# Editing a nanobody against a flavodoxin-like protein from *Loigolactobacillus bifermentans*

The target is a flavodoxin-like domain-containing protein from *Loigolactobacillus bifermentans*, and the binder is a nanobody of 121 residues. Structures and outcomes alike were computed, and no experiment has confirmed any of them.

Target sequence: MYGGTCQFLNQGNTLLVARQIAVALQRPLVALQPVRAYETAYKTVLQRTQQELQQQQLPALKPLPQSLGQVTQLYLGFPVWWGHLPRPVVTFLKQQYALQVTLTPFCTHEGSHFGSTISELKQLVPAAELQPGLAIRGTNAWCAQRAIQHWLKK

Starting design: QVQLVESGGGLVQAGGSLRLSCAASGFTFGIEMVWWYRQAPGKEREWVAAIRTSDGSAWYADSVKGRFTISRDNAKNTVYLQMNSLKPEDTAVYYCNVFDRVNEYLYKDYWGQGTQVTVSA

The predicted pose of the binder on its target:
């Protein structure tokens, strides 16, 4: 029996998908929270996220549970921003680099599917056993239960 | 500002050994992870090994596992890469990379200048 933890960047549509996965797996849900919280205004978030990517920023995260370092299976959820991993997710991966885990990504997107994120994960956590991921369009996050159930059977 | 100095590169015959050093200074909050990467001419930079400073846990790329060992000397703030049983395909510029917290909101990557390793057949 393997322990597992769902990890996600705490953003609306991704949170909806993460909750559905956590319920289906009966696993804890842990949010990745930047020390500087994202604004609620859409335009401000777009400007900040683009700036974070362009400058290759590594936003610091609020403390994570110590038990996270002992998991054997990790479900990692994120929105695809500008075709890439959100910079807080990159910070997380650099702190937990090379964990010997089974890593299963899931994302929400507005048309890019995973974009460059799978390639980025392979570079950031090359020791992890990367599993087939699930990409869900953000507008479909509220009704993704069947897609999640089908994906988890694999 | 963190400064990284790699050393220990050189020319070596296949089957030989080299020990690379990455000396770090100028920390603000302390370095959490140290990586070694390498880049051969005309190829993409590839990861080689990593060490977590808090507990000494180490990870290796499959291509070097069993031949390379990463370690840290806490007294000198230096990370080493011991490279044994070297092969011509190990020829590359080797870079160290550190991840350091620079203030309450941000971390930053720092890269060394690189050290050349050349393995002759």
């Amino acid at each position: 029996m393997y322990g597992g933890t769902c990890q996600f960047l705490n953003q609306g549509n991704t949170l909806l998908v993460a909750r559905q996965i956590a319920v289906a797996l009966q696993r804890p849900l842990v949010a990745l929270q930047p020390v500087r919280a994202y604004e609620t205004a859409y335009k401000t978030v777009l400007q900040r996220t683009q700036q974070e990517l362009q400058q290759q920023q590594l936003p610091a995260l609020k403390p994570l549970p110590q038990s996270l370092g002992q998991v054997t299976q990790l479900y990692l959820g994120f929105p695809v921003w500008w075709g890439h991993l959100p910079r807080p997710v990159v910070t997380f991966l650099k702190q937990q680099y090379a964990l010997q885990v089974t890593l299963t990504p899931f994302c929400t997107h507005e048309g890019s599917h995973f974009g460059s994120t799978i390639s980025e994960l392979k570079q950031l956590v090359p020791a992890a056993e990367l599993q087939p991921g699930l990409a869900i369009r953000g507008t479909n996050a509220w009704c993704a239960q069947r897609a999640i159930q089908h994906w988890l059977k694999k | 500002q963190v400064q990284l100095v790699e050393s220990g590169g050189g020319l070596v015959q296949a089957g030989g050994s080299l020990r690379l050093s990455c000396a770090a200074s100028g920390f603000t909050f302390g370095i959490e992870m140290v990586w070694w990467y390498r880049q051969a001419p005309g190829k993409e930079r590839e990861w080689v090994a990593a060490i977590r400073t808090s507990d000494g846990s180490a990870w290796y790329a499959d291509s070097v596992k069993g031949r390379f060992t990463i370690s840290r000397d806490n007294a000198k703030n230096t990370v080493y890469l011991q490279m044994n049983s070297l092969k011509p395909e190990d020829t590359a510029v080797y870079y160290c990379n550190v991840f350091d917290r620079v203030n309450e909101y941000l971390y930053k990557d720092y890269w060394g200048q690189g050290t050349q390793v050349t393995v002759s057949a």

Residues are numbered sequentially along each chain, not by an antibody scheme.

In the starting model, the nanobody leaned on the target mainly through its third CDR loop. Binder Tyr107 sat at the centre, packing on target Leu58, Ala60 and Thr91, with a hydrogen bond to Gln95 and a backbone-to-backbone one to Leu58. Phe99 lay over Leu58, Thr91, Lys94 and Gln95. Asp109 formed a salt bridge with Lys94, Tyr105 packed on Val35 and Arg36, and Leu106 touched Gln57. Outside that loop, Trp35 packed on Lys94 and the framework residue Trp47 on Pro126.

## Trial 1: Y107E

As a result of Y107E, predicted affinity toward the target was lost, and by a large margin. Tyr107 had filled a largely nonpolar spot formed by target Leu58, Ala60 and Thr91, while also bonding to Gln95. With glutamate there, the model no longer settled on a trustworthy placement, so there are no new contacts to read. A likely reason is that a charged, non-aromatic side chain suits that surface poorly. The starting design remained the running best.

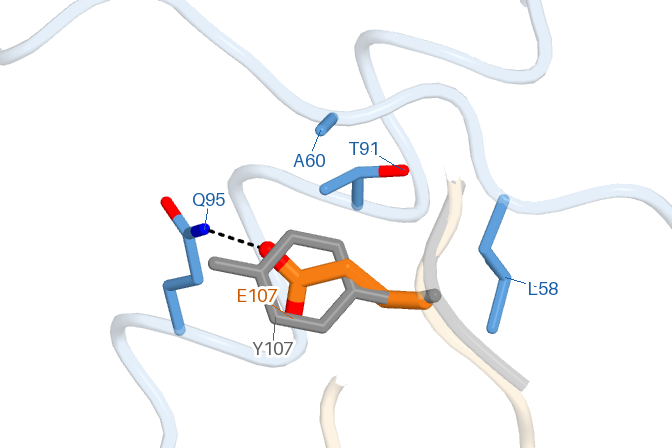
Close-up of Y107E, with the old side chain in gray, the new one in orange and target residues Leu58, Ala60, Thr91 and Gln95 in blue. Here and below, any dashes link polar atoms that lie close in one sampled model; the text follows the consensus of the predictions, so the two can differ.

## Trial 2: D109S

Against the running best, the D109S variant was predicted to lose on affinity, by a clear but not extreme margin. Asp109 had packed against target Lys94 and formed a salt bridge with it. Serine made only slight contact with Lys94 and Leu58. The loss probably reflects the missing negative charge, since serine is neutral and cannot pair with a lysine in that way. The starting design was kept.

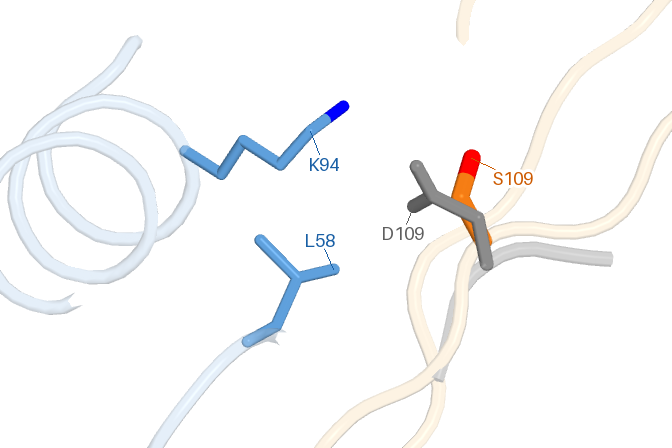
Close-up of D109S, with target residues Leu58 and Lys94.

## Trial 3: A58T

On the matter of A58T, predicted binding was essentially unaffected. Position 58 is in the second CDR loop, and neither the original alanine nor the new threonine held any steady contact with the target. An edit away from the interface would be expected to matter little, and this one fits that view. The starting design stayed in place.

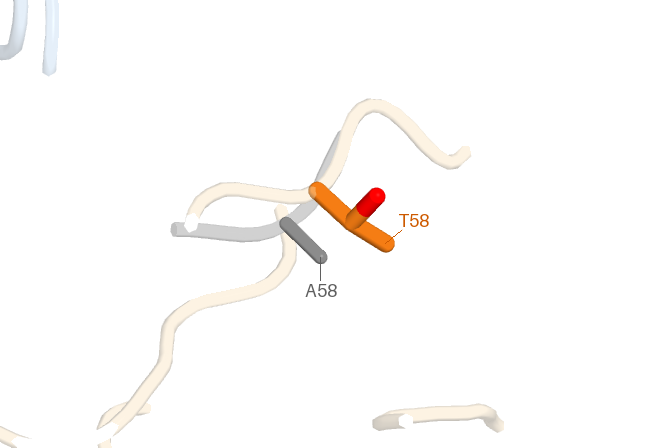
Close-up of A58T, where no target residue is close enough to be drawn.

## Trial 4: R101L

Relative to the running best, R101L was predicted to bind far worse. Yet Arg101, in the third CDR loop, had only grazed target Val35 and Ala60. The leucine variant had no reliable modelled pose, so its contacts cannot be compared. Nothing in the original contacts accounts for so large a drop, and the cause is best left open. The starting design was retained.

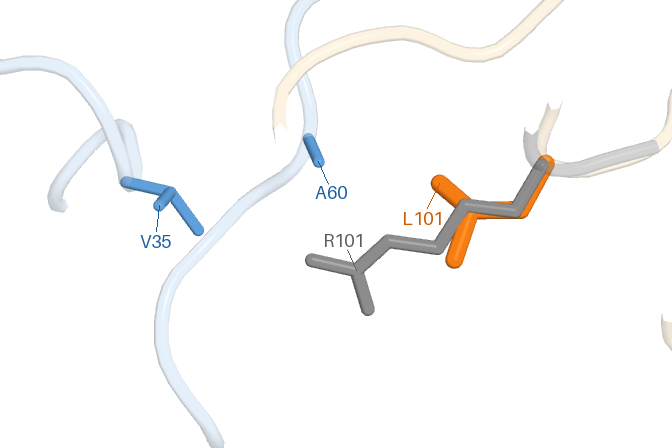
Close-up of R101L, with target residues Val35 and Ala60.

## Trial 5: Y107P

Per the model, Y107P probably impairs recognition of the target severely. This edit returned to the central tyrosine, with its packing on target Leu58, Ala60 and Thr91 and its hydrogen bonds to Leu58 and Gln95. Proline is nonpolar but small and has no aromatic ring, and again the model could not place the variant with confidence. Loss of the ring is a plausible reason, and it would apply to glutamate here too. The running best was still the starting design.

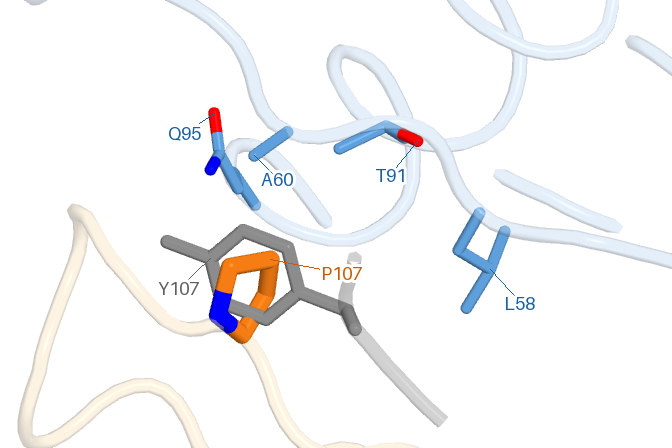
Close-up of Y107P, with target residues Leu58, Ala60, Thr91 and Gln95.

## Trial 6: F99Y

As a result of F99Y, affinity toward the target was predicted to be gained, and the variant became the running best. Locally the contacts shrank: Phe99 had packed on target Leu58, Thr91, Lys94 and Gln95, whereas Tyr99 kept only Leu58 and Lys94. The additions came from the framework. The side chain of Tyr37 now bonded to the backbone of target Gln123, Glu44 bonded to Ser119, and the backbone of Arg45 bonded to Gln123. These new polar contacts may explain the improvement, though the model does not show how a single added hydroxyl brought them about.

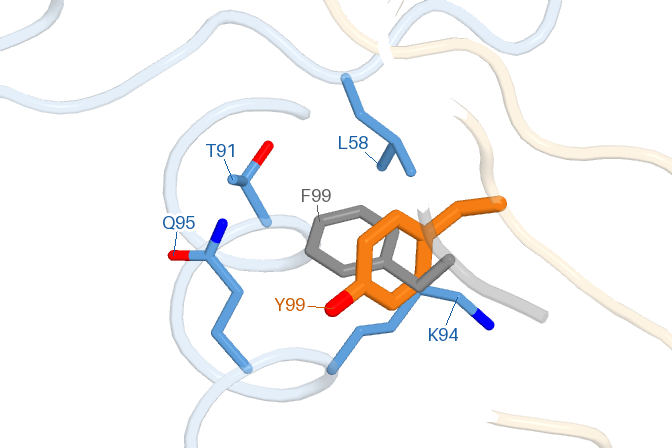
Close-up of F99Y, with target residues Leu58, Thr91, Lys94 and Gln95.

## Trial 7: Y107F

Against the running best, which now carried Tyr99, the Y107F variant roughly tied on predicted affinity. Phenylalanine kept the packing on target Leu58, Ala60 and Thr91 and the backbone hydrogen bond to Leu58. Only the hydrogen bond to Gln95 disappeared, along with the hydroxyl. This suggests that the aromatic ring matters more here than that one polar contact. With no gain to carry forward, Tyr107 was kept.

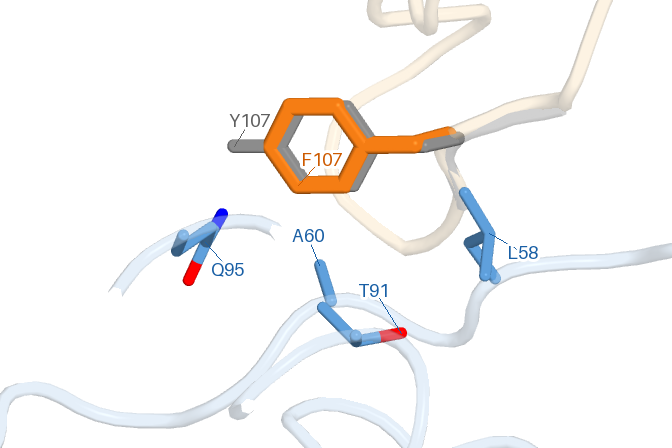
Close-up of Y107F, with target residues Leu58, Ala60, Thr91 and Gln95.

## Trial 8: Y99W

On the matter of Y99W, predicted binding suffered, plainly though not drastically. Tryptophan itself touched more of the target than Tyr99 did, adding Thr91 and Gln95 to Leu58 and Lys94. Meanwhile, binder Asp109 lost its backbone hydrogen bond to Gln56 and its packing on Gln56 and Leu58. The larger side chain's extra contact probably did not repay that disruption nearby. Tyr99 stayed in the running best.

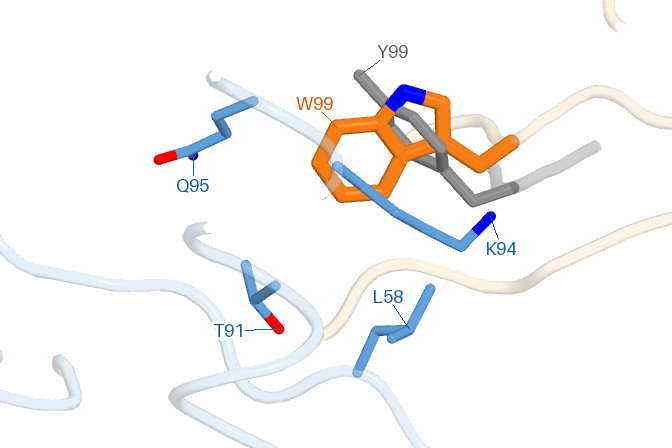
Close-up of Y99W, with target residues Leu58, Thr91, Lys94 and Gln95.

## Trial 9: D109G

Relative to the running best, D109G was predicted to bind far worse. In this model Asp109 formed salt bridges with both target Arg87 and Lys94, packed on Gln56 and Leu58, and shared a backbone hydrogen bond with Gln56. Glycine only brushed Leu58, and the framework hydrogen bonds to Ser119 and Gln123 vanished as well. Removing the acidic group that faced two basic residues is a likely cause. Asp109 was kept.

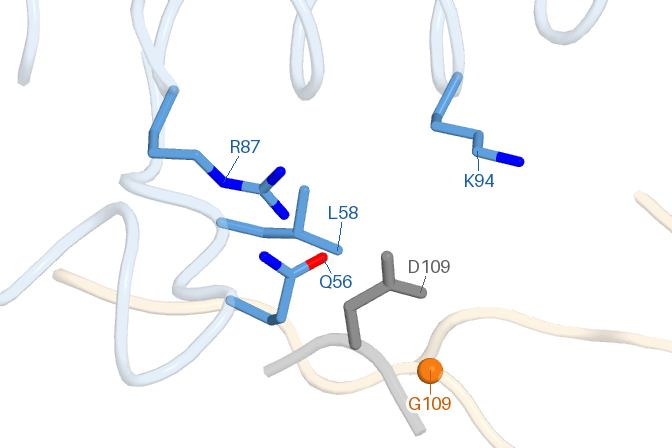
Close-up of D109G, with target residues Gln56, Leu58, Arg87 and Lys94.

## Trial 10: Y105E

Per the model, Y105E probably enhances recognition of the target, and it joined F99Y in the running best. Tyr105 had packed on target Val35 and Arg36 and held a backbone hydrogen bond to Ala60. Glutamate gave up Val35 but kept Arg36 and the backbone bond. A negative side chain beside a positive arginine is a reasonable explanation, although no salt bridge appeared in the model.

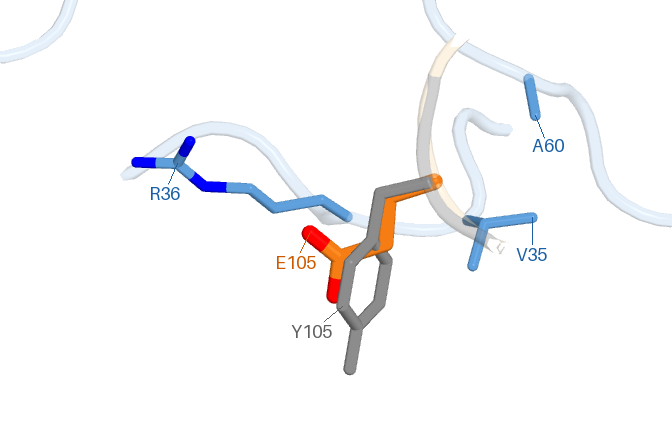
Close-up of Y105E, with target residues Val35, Arg36 and Ala60.

## Trial 11: Y99D

As a result of Y99D, predicted affinity toward the target was lost heavily. Tyr99 had packed on target Leu58 and Lys94. Aspartate might have been expected to suit the lysine, but the model found no dependable pose for it. The short acidic side chain offers no aromatic surface for Leu58, which may outweigh any attraction to Lys94. The running best was unchanged.

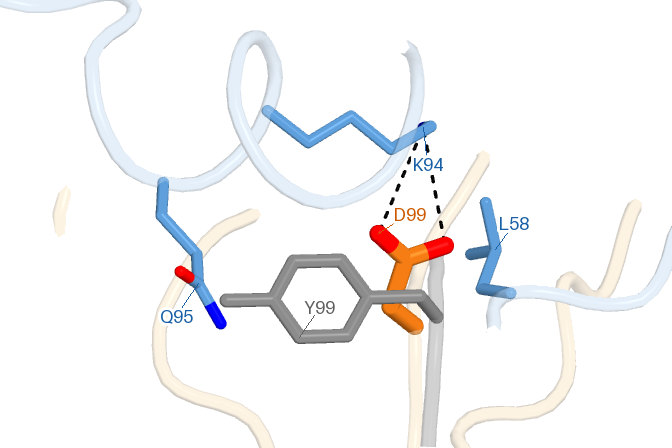
Close-up of Y99D, with target residues Leu58, Lys94 and Gln95.

## Trial 12: W35Y

Against the running best, the W35Y variant was predicted to lose on affinity by a wide margin. Trp35, in the first CDR loop, had packed on target Lys94 and Tyr97. Tyrosine is also aromatic but smaller, and the variant could not be placed reliably. Reduced packing surface is a likely reason. Trp35 was kept.

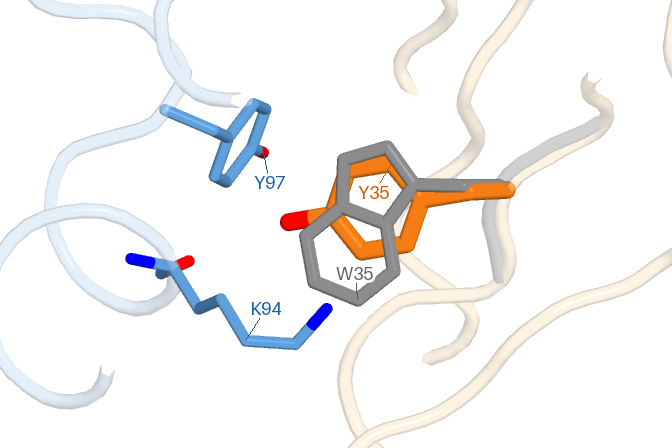
Close-up of W35Y, the variant laid onto the earlier design's pose, with target residues Lys94 and Tyr97.

## Trial 13: Y99H

On the matter of Y99H, predicted binding suffered badly. Histidine still packed on target Lys94 but lost Leu58, and the whole nanobody shifted. Trp35 and Trp59 moved onto target Leu99 and Trp47 onto Ala127, while Trp35 left Tyr97 and Tyr37 lost its contacts with Gln123. Histidine's smaller, more polar ring was probably a poorer partner for Leu58. Tyr99 remained.

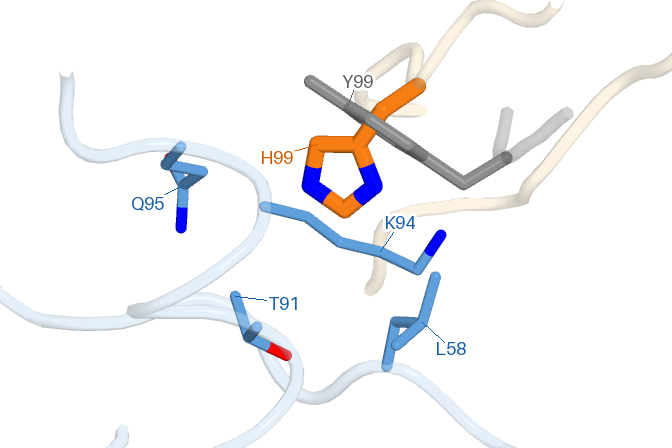
Close-up of Y99H, with target residues Leu58, Thr91, Lys94 and Gln95.

## Trial 14: R52G

Relative to the running best, R52G was predicted to bind worse, by a plain margin. Arg52, in the second CDR loop, had made a hydrogen bond to target Tyr97. Glycine has no side chain to replace it and held no steady contact, which likely explains the loss. Arg52 was kept.

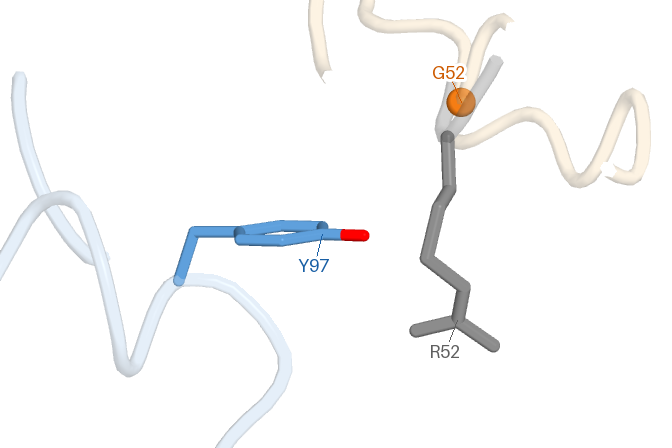
Close-up of R52G, with target residue Tyr97.

## Trial 15: Y99R

Per the model, Y99R probably impairs recognition of the target severely. Tyr99's packing on target Leu58 and Lys94 gave way to a variant without a credible pose. Arginine would bring positive charge close to Lys94, but aspartate and histidine had also failed here, so the loss of a large aromatic surface against Leu58 is the explanation that covers all three. The running best stood.

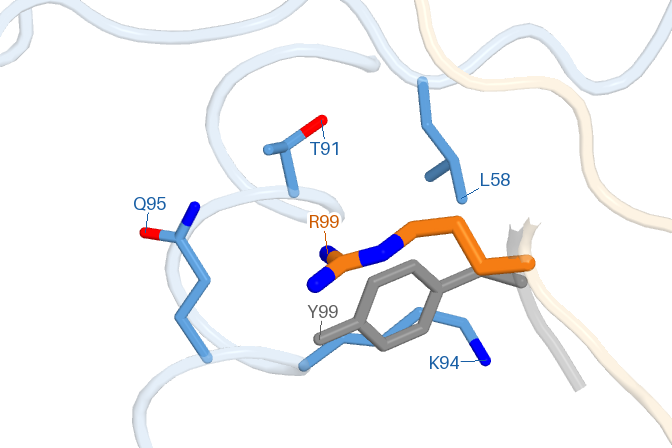
Close-up of Y99R, with target residues Leu58, Thr91, Lys94 and Gln95.

## The overall best design

The best design overall was the start carrying F99Y/Y105E. It was predicted to bind better than the starting design, with moderate confidence in its modelled interface.

Final design: QVQLVESGGGLVQAGGSLRLSCAASGFTFGIEMVWWYRQAPGKEREWVAAIRTSDGSAWYADSVKGRFTISRDNAKNTVYLQMNSLKPEDTAVYYCNVYDRVNEELYKDYWGQGTQVTVSA

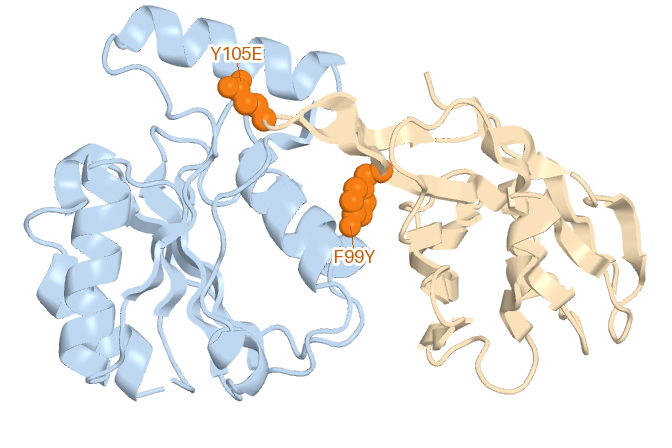
The whole final complex, with the target in pale blue, the binder in pale orange and the side chains that differ from the start as orange spheres.

## What this target wants from a binder

The predictions favor an aromatic side chain at position 107, against target Leu58, Ala60 and Thr91. Tyrosine and phenylalanine served about equally, while glutamate and proline did not. Position 99 was more particular: tyrosine did best, phenylalanine and tryptophan were weaker, and histidine, aspartate and arginine fared very poorly.

Charge matters at the edges. Position 109 favors aspartate, facing target Arg87 and Lys94, and both neutral replacements lost ground. Glutamate at 105 was preferred to tyrosine beside Arg36. At position 35 tryptophan looks important against Lys94 and Tyr97, though only tyrosine was tried in its place. Arg52 appears to earn its keep through Tyr97. Arg101 is best left alone, for reasons the contacts do not reveal, whereas position 58 tolerated its one edit.

What to avoid, then, is placing charge at positions 99 and 107, removing the acid at 109, or judging a side chain by its own contacts alone: tryptophan at 99 touched more of the target, yet its predicted affinity was lower.